Changing an antibody Fv against an AsnC family regulator

The antibody covers a patch made of two helices, the loop that follows the first of them, and parts of nearby strands. This surface, which belongs to an AsnC family transcriptional regulator from Paracoccaceae, mixes acidic side chains with arginines, tyrosines and exposed backbone. Every structure and every effect on binding described here is predicted by computation, not measured.

Target sequence: MHCVFVQFRCTPGKTYEVARAIYDREIVSELFSTSGDWDLIAKVYIPADEDVGHYLSENLFGVPDIVRTLTTMTFKAF

Starting Fv: VH: QVQLQESGPGLVKPSETLSLTCTVSGYTINPEHLQGWIRQPPGKGLEWIGSISVWGYTYYNPSLKTRVTISVDTSKNQFSLKLSSVTAADTAVYYCARLERLRPSETGNLYSVFDIWGQGTMVTVSS VL: QSALTQPPSASGSPGQSVTISCTGTSSGGVNFDYLSWYQQHPGKAPKLMIYEVSKRPSGVPDRFSGSKSGNTASLTVSGLQAEDEADYYCSSRGYGVRYVFGGGTKLTVL

Modelled complex:
Amino acid sequence: MHCVFVQFRCTPGKTYEVARAIYDREIVSELFSTSGDWDLIAKVYIPADEDVGHYLSENLFGVPDIVRTLTTMTFKAF
Amino acid sequence: QVQLQESGPGLVKPSETLSLTCTVSGYTINPEHLQGWIRQPPGKGLEWIGSISVWGYTYYNPSLKTRVTISVDTSKNQFSLKLSSVTAADTAVYYCARLERLRPSETGNLYSVFDIWGQGTMVTVSS
Amino acid sequence: QSALTQPPSASGSPGQSVTISCTGTSSGGVNFDYLSWYQQHPGKAPKLMIYEVSKRPSGVPDRFSGSKSGNTASLTVSGLQAEDEADYYCSSRGYGVRYVFGGGTKLTVL
């Protein structure tokens, strides 16, 4: 498993609906609402032999009201 | 005591709609669980049909997606399955089940297991 | 055609151990870190026996154990008893919130 962080910008007023849909898709270890330029941040574990972009696309695609995402790859946990 | 119980007609004619209800007792349908339907043709394996959250979000097996509707009625603590345009291939025991969401003890994502099952109800598709 | 493959049958004598395999591919989208096992006696609903590869729910005897290596999960039943004669299914989640079951393994106690 390797860990990535995904930030989400949501359609205004839709953040909690988006969070519920993401949570139901069982793609996250943790999911938080955030202040600033992003609305949500998720910690996601991905099997080491999976393509990160494909895995996130297949499991997040179809959630309405996600405007954009930012995926931050990690290299080592301390 | 937590219990799920399937109900509905045991005989359905070809091309009609199979309709089942699962009645939940011993707990209230809530965000920490998904509600699921699974079927098993006689002498064959288990097939997941679909799931629904308390919010009404549905997740369907792609092989059945065009024919399946799952709904939830929180006021009655029930959820339901409709399968349209049935054929003899849809003859099976139909189970409702609870999907309990779990937090892994190691690093990883939340996941679900089918922790509570109904008894199952046989539905035969026959003219 | 399941993304999880099990042998159709397995057998053992009372007191022996039997291992049932469940194999898939990484390209099949199934996450083996959360693989579960279900036991089903004839005419009964399935019962959860193993979750998270190797964890047992309360009430499941410790003679049921699970493990994995790569894309193969294994259920081992030790100290085989007559009541262990049942069908066994592996299951996990696939892409897009899909739940997949293996084809099932009939365990016969000789």

Numbering runs sequentially along each chain. Antibody residues are marked VH or VL, and unmarked residues belong to the target.

In the starting model, VH CDR-H2 lies along the first helix, around R20, A21 and D24. VH CDR-H3 forms salt bridges with D24 and E26 and follows the backbone from I27 to S29. VL CDR-L3 reaches R25, E26 and the second helix. Each design is built on the baseline, the best sequence so far, and compared with it.

The first design combines VH Y57L and VL Y99P, and it is predicted to bind far worse. In the baseline, the ring of VH Y57 in CDR-H2 rests against R20 and A21, while VL Y99 in CDR-L3 hydrogen-bonds to E26. Leucine lacks the flat face, and proline both removes the hydroxyl and constrains the backbone. The model cannot place this variant reliably, and either change could be responsible. Neither is kept.

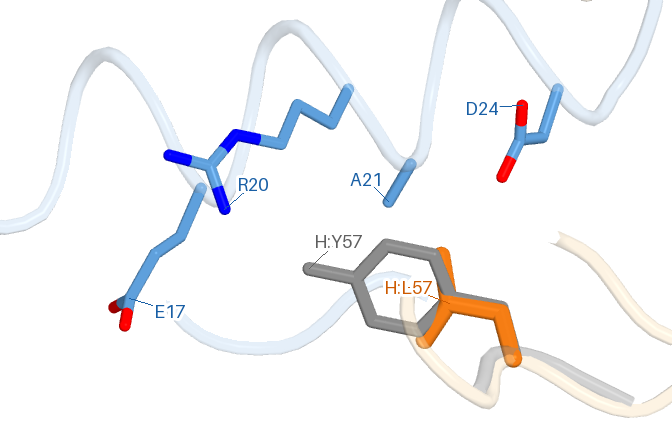
VH Y57L, laid onto the baseline pose near E17, R20, A21 and D24, with the old side chain in gray, the new one in orange and target residues in blue. Only one of the repeated predictions is pictured each time, with dashes for its possible hydrogen bonds; the text follows the consensus of the predictions, so the two can differ.

With VH E32D, the modelled interface deteriorates severely. This CDR-H1 glutamate only grazes Y23, and aspartate keeps its charge while shortening it by one carbon. Even so, no dependable complex emerges. The contacts do not explain so large an effect, and the glutamate stays.

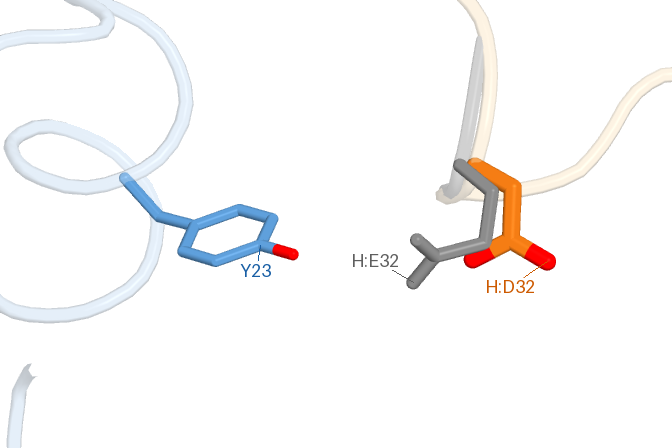
VH E32D beside Y23, with the variant superimposed on the baseline pose.

VL S26N leaves predicted binding about the same. Neither serine nor asparagine makes a lasting contact with the target from this CDR-L1 position. A backbone hydrogen bond from VH S112 to E26 drops out with little apparent consequence, and the baseline is unchanged.

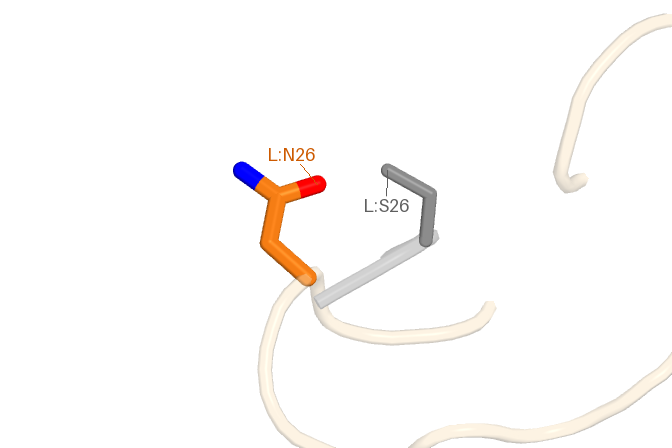
VL S26N, with the earlier binder laid onto the new pose and no target residue near enough to draw.

The next design, VH E100L/VL F32I, is strongly favored by the calculation. Neither position, in CDR-H3 and CDR-L1 respectively, holds a contact with the target before or after. The differences appear elsewhere: VH Y57 extends to D24, VH R101 hydrogen-bonds to the D24 backbone, and VL R93 gains a salt bridge with E26, although VH S112 loses its backbone bond to E26.

Removing a negative charge next to VH R101 may free that arginine to engage an acidic surface, or the new side chains may settle the loops differently. The two changes cannot be separated, and both enter the baseline.

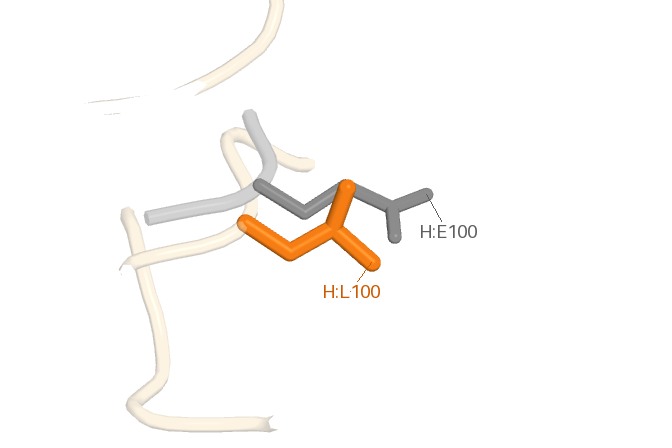
VH E100L, with no target residue close enough to be shown.

VL R93Y makes the antibody much less likely to bind, by the model. From CDR-L3, the arginine hydrogen-bonds to the backbone of R25 and E26 and pairs with the E26 carboxylate. Tyrosine keeps no stable contact, and the hydrogen bonds from VH Y59 and VH R101 to D24 also disappear. A neutral ring seems a poor substitute for a flexible, positive group that can serve both an acid and backbone oxygens. The arginine is retained.

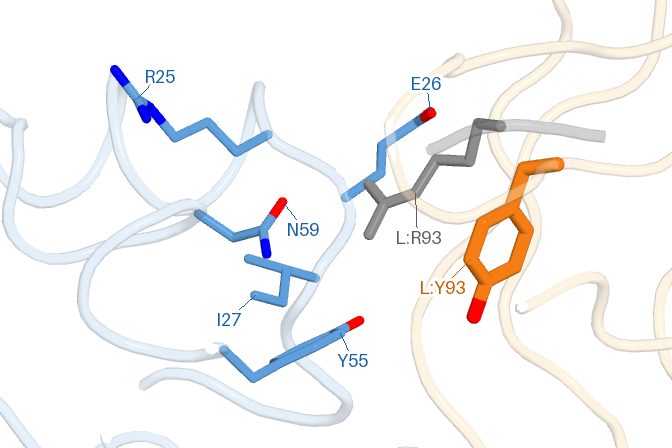
VL R93Y with R25, E26, I27, Y55 and N59.

For VH Y111K, the predicted effect is strongly negative. The CDR-H3 tyrosine has only a marginal contact with E26, and a lysine near that acid might look attractive, yet the variant yields no trustworthy placement. The ring may support the loop's shape, though the target contacts cannot establish this. The change is dropped.

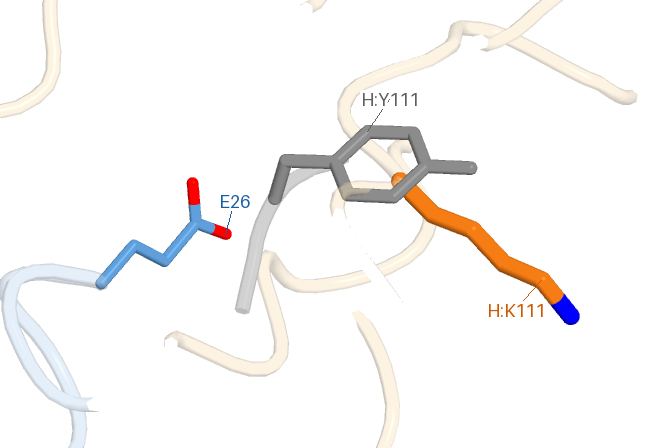
VH Y111K near E26, overlaid on the baseline pose.

VH Y57R is heavily disfavored by the calculation. Where tyrosine covers R20, A21 and D24, arginine merely brushes D24. The VH Y59 hydrogen bond to D24 and the VL R93 salt bridge are lost too. This part of the helix probably suits a ring that can lie over alanine and the arginine side chain, while a positive charge may be repelled by R20. Tyrosine stays.

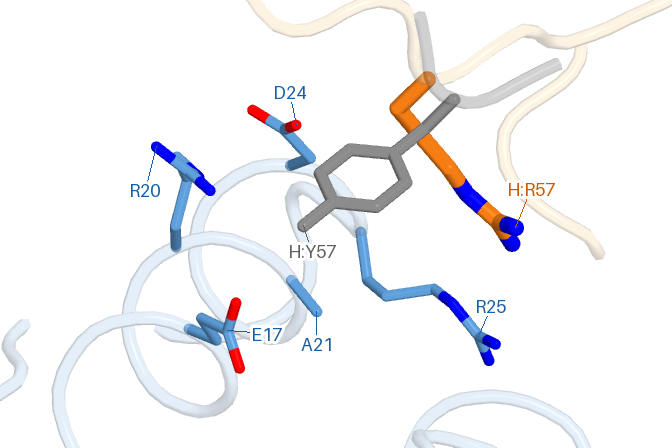
VH Y57R facing E17, R20, A21, D24 and R25.

With VH P104D, the modelled interface improves. Neither residue at this CDR-H3 position engages the target, but the surrounding contacts shift. VH R101 moves its packing from Y23 to D24, and VH T107 replaces VH G108 in bonding to S29. VH Y59 gains a hydrogen bond to the D24 backbone, while VH N109 loses one to I27. Releasing proline's restraint may let the loop fit better, or aspartate may stabilize a turn. The change joins the baseline.

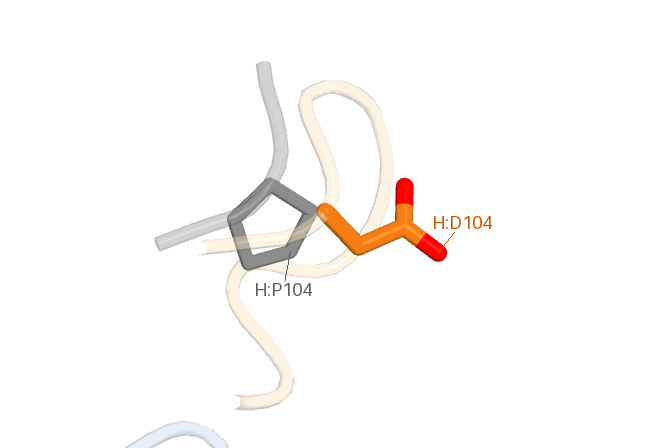
VH P104D, with no target residue within drawing range.

The design VH Y59G/Y111R is predicted to bind much worse. VH Y59 in CDR-H2 hydrogen-bonds to both the side chain and backbone of D24 and lies against D24 and R25, all of which glycine gives up. The arginine at VH 111 stays at the fringe of E26, as tyrosine did, and the VL R93 salt bridge disappears. Losing VH Y59 is a plausible cause, but lysine alone at VH 111 was already damaging, so the blame cannot be assigned. Both changes are discarded.

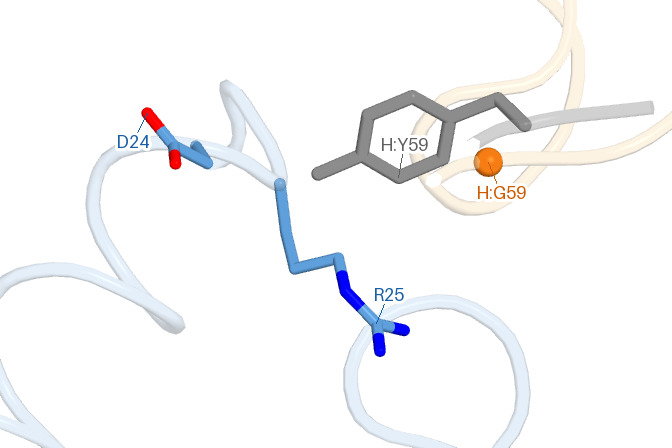
VH Y59G next to D24 and R25.

VH H33N has an essentially neutral predicted effect. Histidine and asparagine both stay clear of the target at this CDR-H1 position, and the loss of a hydrogen bond between VL Y95 and H54 appears to matter little. The baseline keeps histidine.

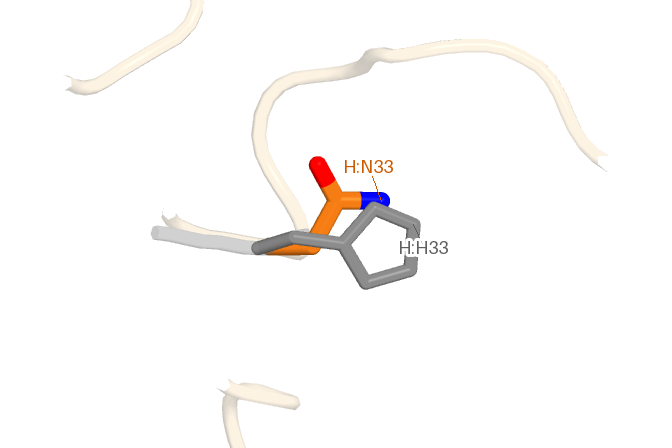
VH H33N, with no target residue nearby to display.

VH L34K makes the antibody more likely to bind, by the model. The CDR-H1 leucine hardly reaches E26, whereas lysine forms a salt bridge with it. VH W55 also spreads onto Y23 and D24, and VH R101 returns to Y23 at the cost of some contact with D24. The likely reason for the gain is that a long, positive side chain now meets a carboxylate that leucine could not satisfy. Lysine is carried forward.

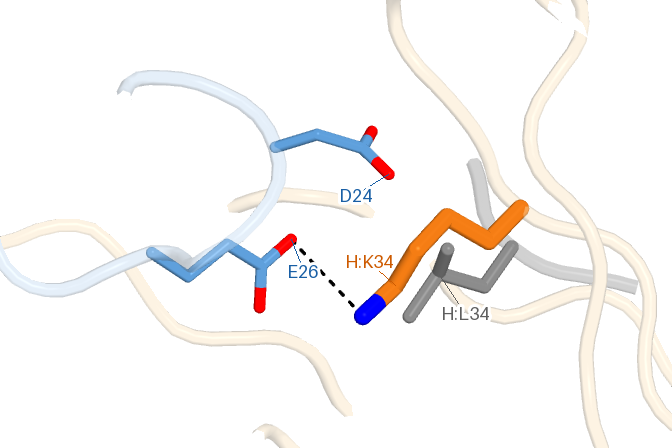
VH L34K with D24 and E26.

The modelled interface deteriorates with VH S112H. In CDR-H3, the serine hydrogen-bonds to E26 through both its side chain and its backbone. Histidine keeps a side-chain bond and presses against E26, but loses the backbone bond. VH K34 gains a salt bridge to D24 as VH R101 loses its own, and VH W55 withdraws from Y23 and D24. The larger ring may crowd this polar cluster, and serine is kept.

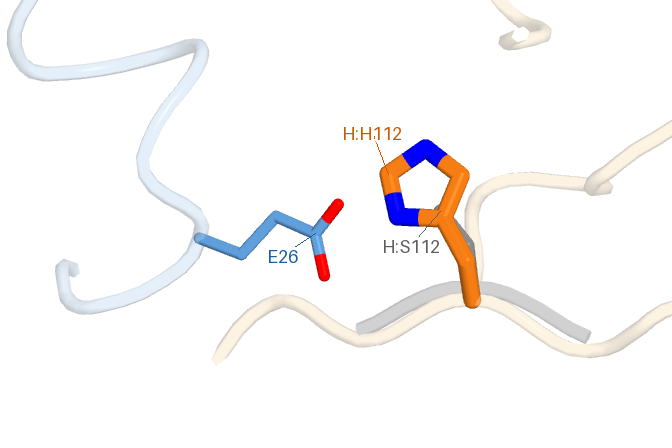
VH S112H beside E26.

VH Y57K is predicted to bind worse. Like arginine before it, lysine abandons R20 and A21 and only skims D24, and VH Y59 again loses a hydrogen bond to D24. New VL contacts with E26 and N59 do not make up the difference. The result supports the idea that the ring's coverage matters here, and the baseline stands.

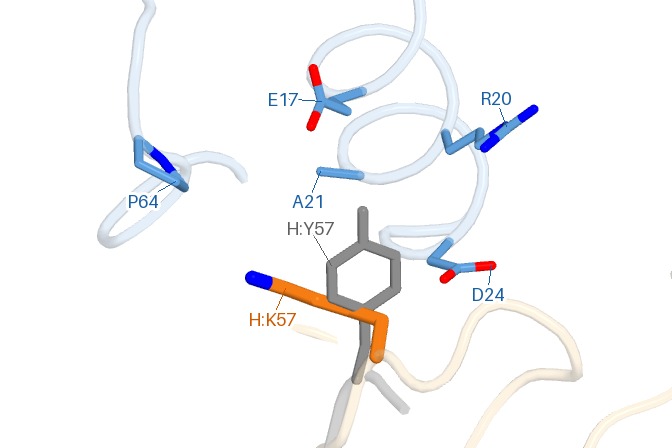
VH Y57K among E17, R20, A21, D24 and P64.

For VH Y57N/S112G, the predicted effect is negative. Asparagine hydrogen-bonds to D24 but leaves R20 and A21, while glycine gives up the serine's bonds to E26. VH Y59 loses a hydrogen bond to D24, and VH R101 its salt bridge with E26. Either change could account for the decline, and neither is adopted. Since asparagine is neutral, lost ring contact fits the VH 57 variants as a group better than charge repulsion does.

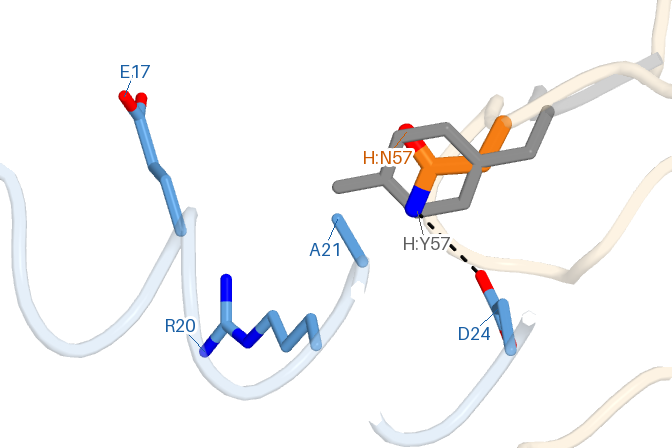
VH Y57N with E17, R20, A21 and D24.

VL N31D is neither favored nor disfavored to any real extent by the calculation. Both side chains sit at the edge of the interface in CDR-L1, just glancing off P47, so the added charge seems to have little to act on. Asparagine remains.

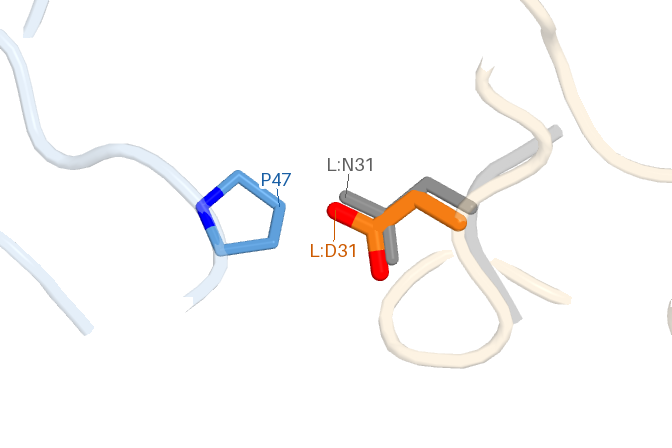
VL N31D near P47.

The best design overall carries VH L34K/E100L/P104D and VL F32I. It is predicted to bind far better than the starting Fv, and the model is confident of its interface.

Final Fv: VH: QVQLQESGPGLVKPSETLSLTCTVSGYTINPEHKQGWIRQPPGKGLEWIGSISVWGYTYYNPSLKTRVTISVDTSKNQFSLKLSSVTAADTAVYYCARLLRLRDSETGNLYSVFDIWGQGTMVTVSS VL: QSALTQPPSASGSPGQSVTISCTGTSSGGVNIDYLSWYQQHPGKAPKLMIYEVSKRPSGVPDRFSGSKSGNTASLTVSGLQAEDEADYYCSSRGYGVRYVFGGGTKLTVL

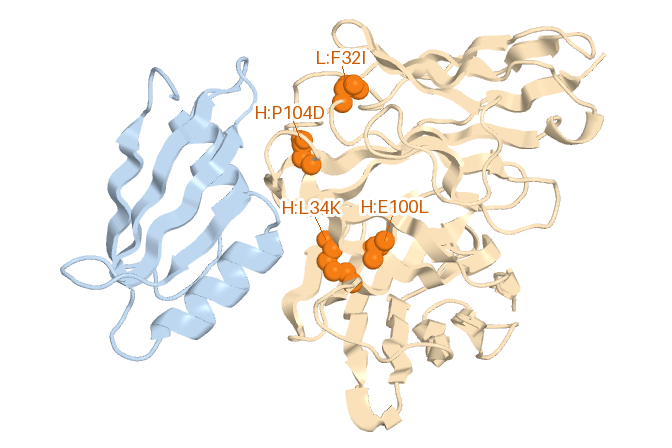
The whole final complex, with the target in pale blue, the Fv in pale orange and the side chains that differ from the start as orange spheres.

The predictions favor a binder that surrounds D24 and E26 with well-placed positive charges and hydrogen-bond donors. VH K34, VH R101 and VL R93 supply the salt bridges, with a small serine at VH 112 and a tyrosine hydroxyl at VH 59. The first helix appears to suit aromatic rings, particularly VH Y57 over R20 and A21, alongside VH W55. VH R103, T107, N109 and L110 bond to the backbone at V28, S29 and Y45, and VL Y95 covers E50, H54 and E58, although these positions were not varied.

Behind the contact surface, the calculation favors aspartate over proline at VH 104, and VH L100 together with VL I32. It disfavors replacing VH Y57 or VL R93, enlarging VH S112, and shortening VH E32. It also disfavors lysine in place of VH Y111, so nearness to an acid is not enough to justify a positive charge. The modelled gain comes at VH 34, where the charge actually reaches E26.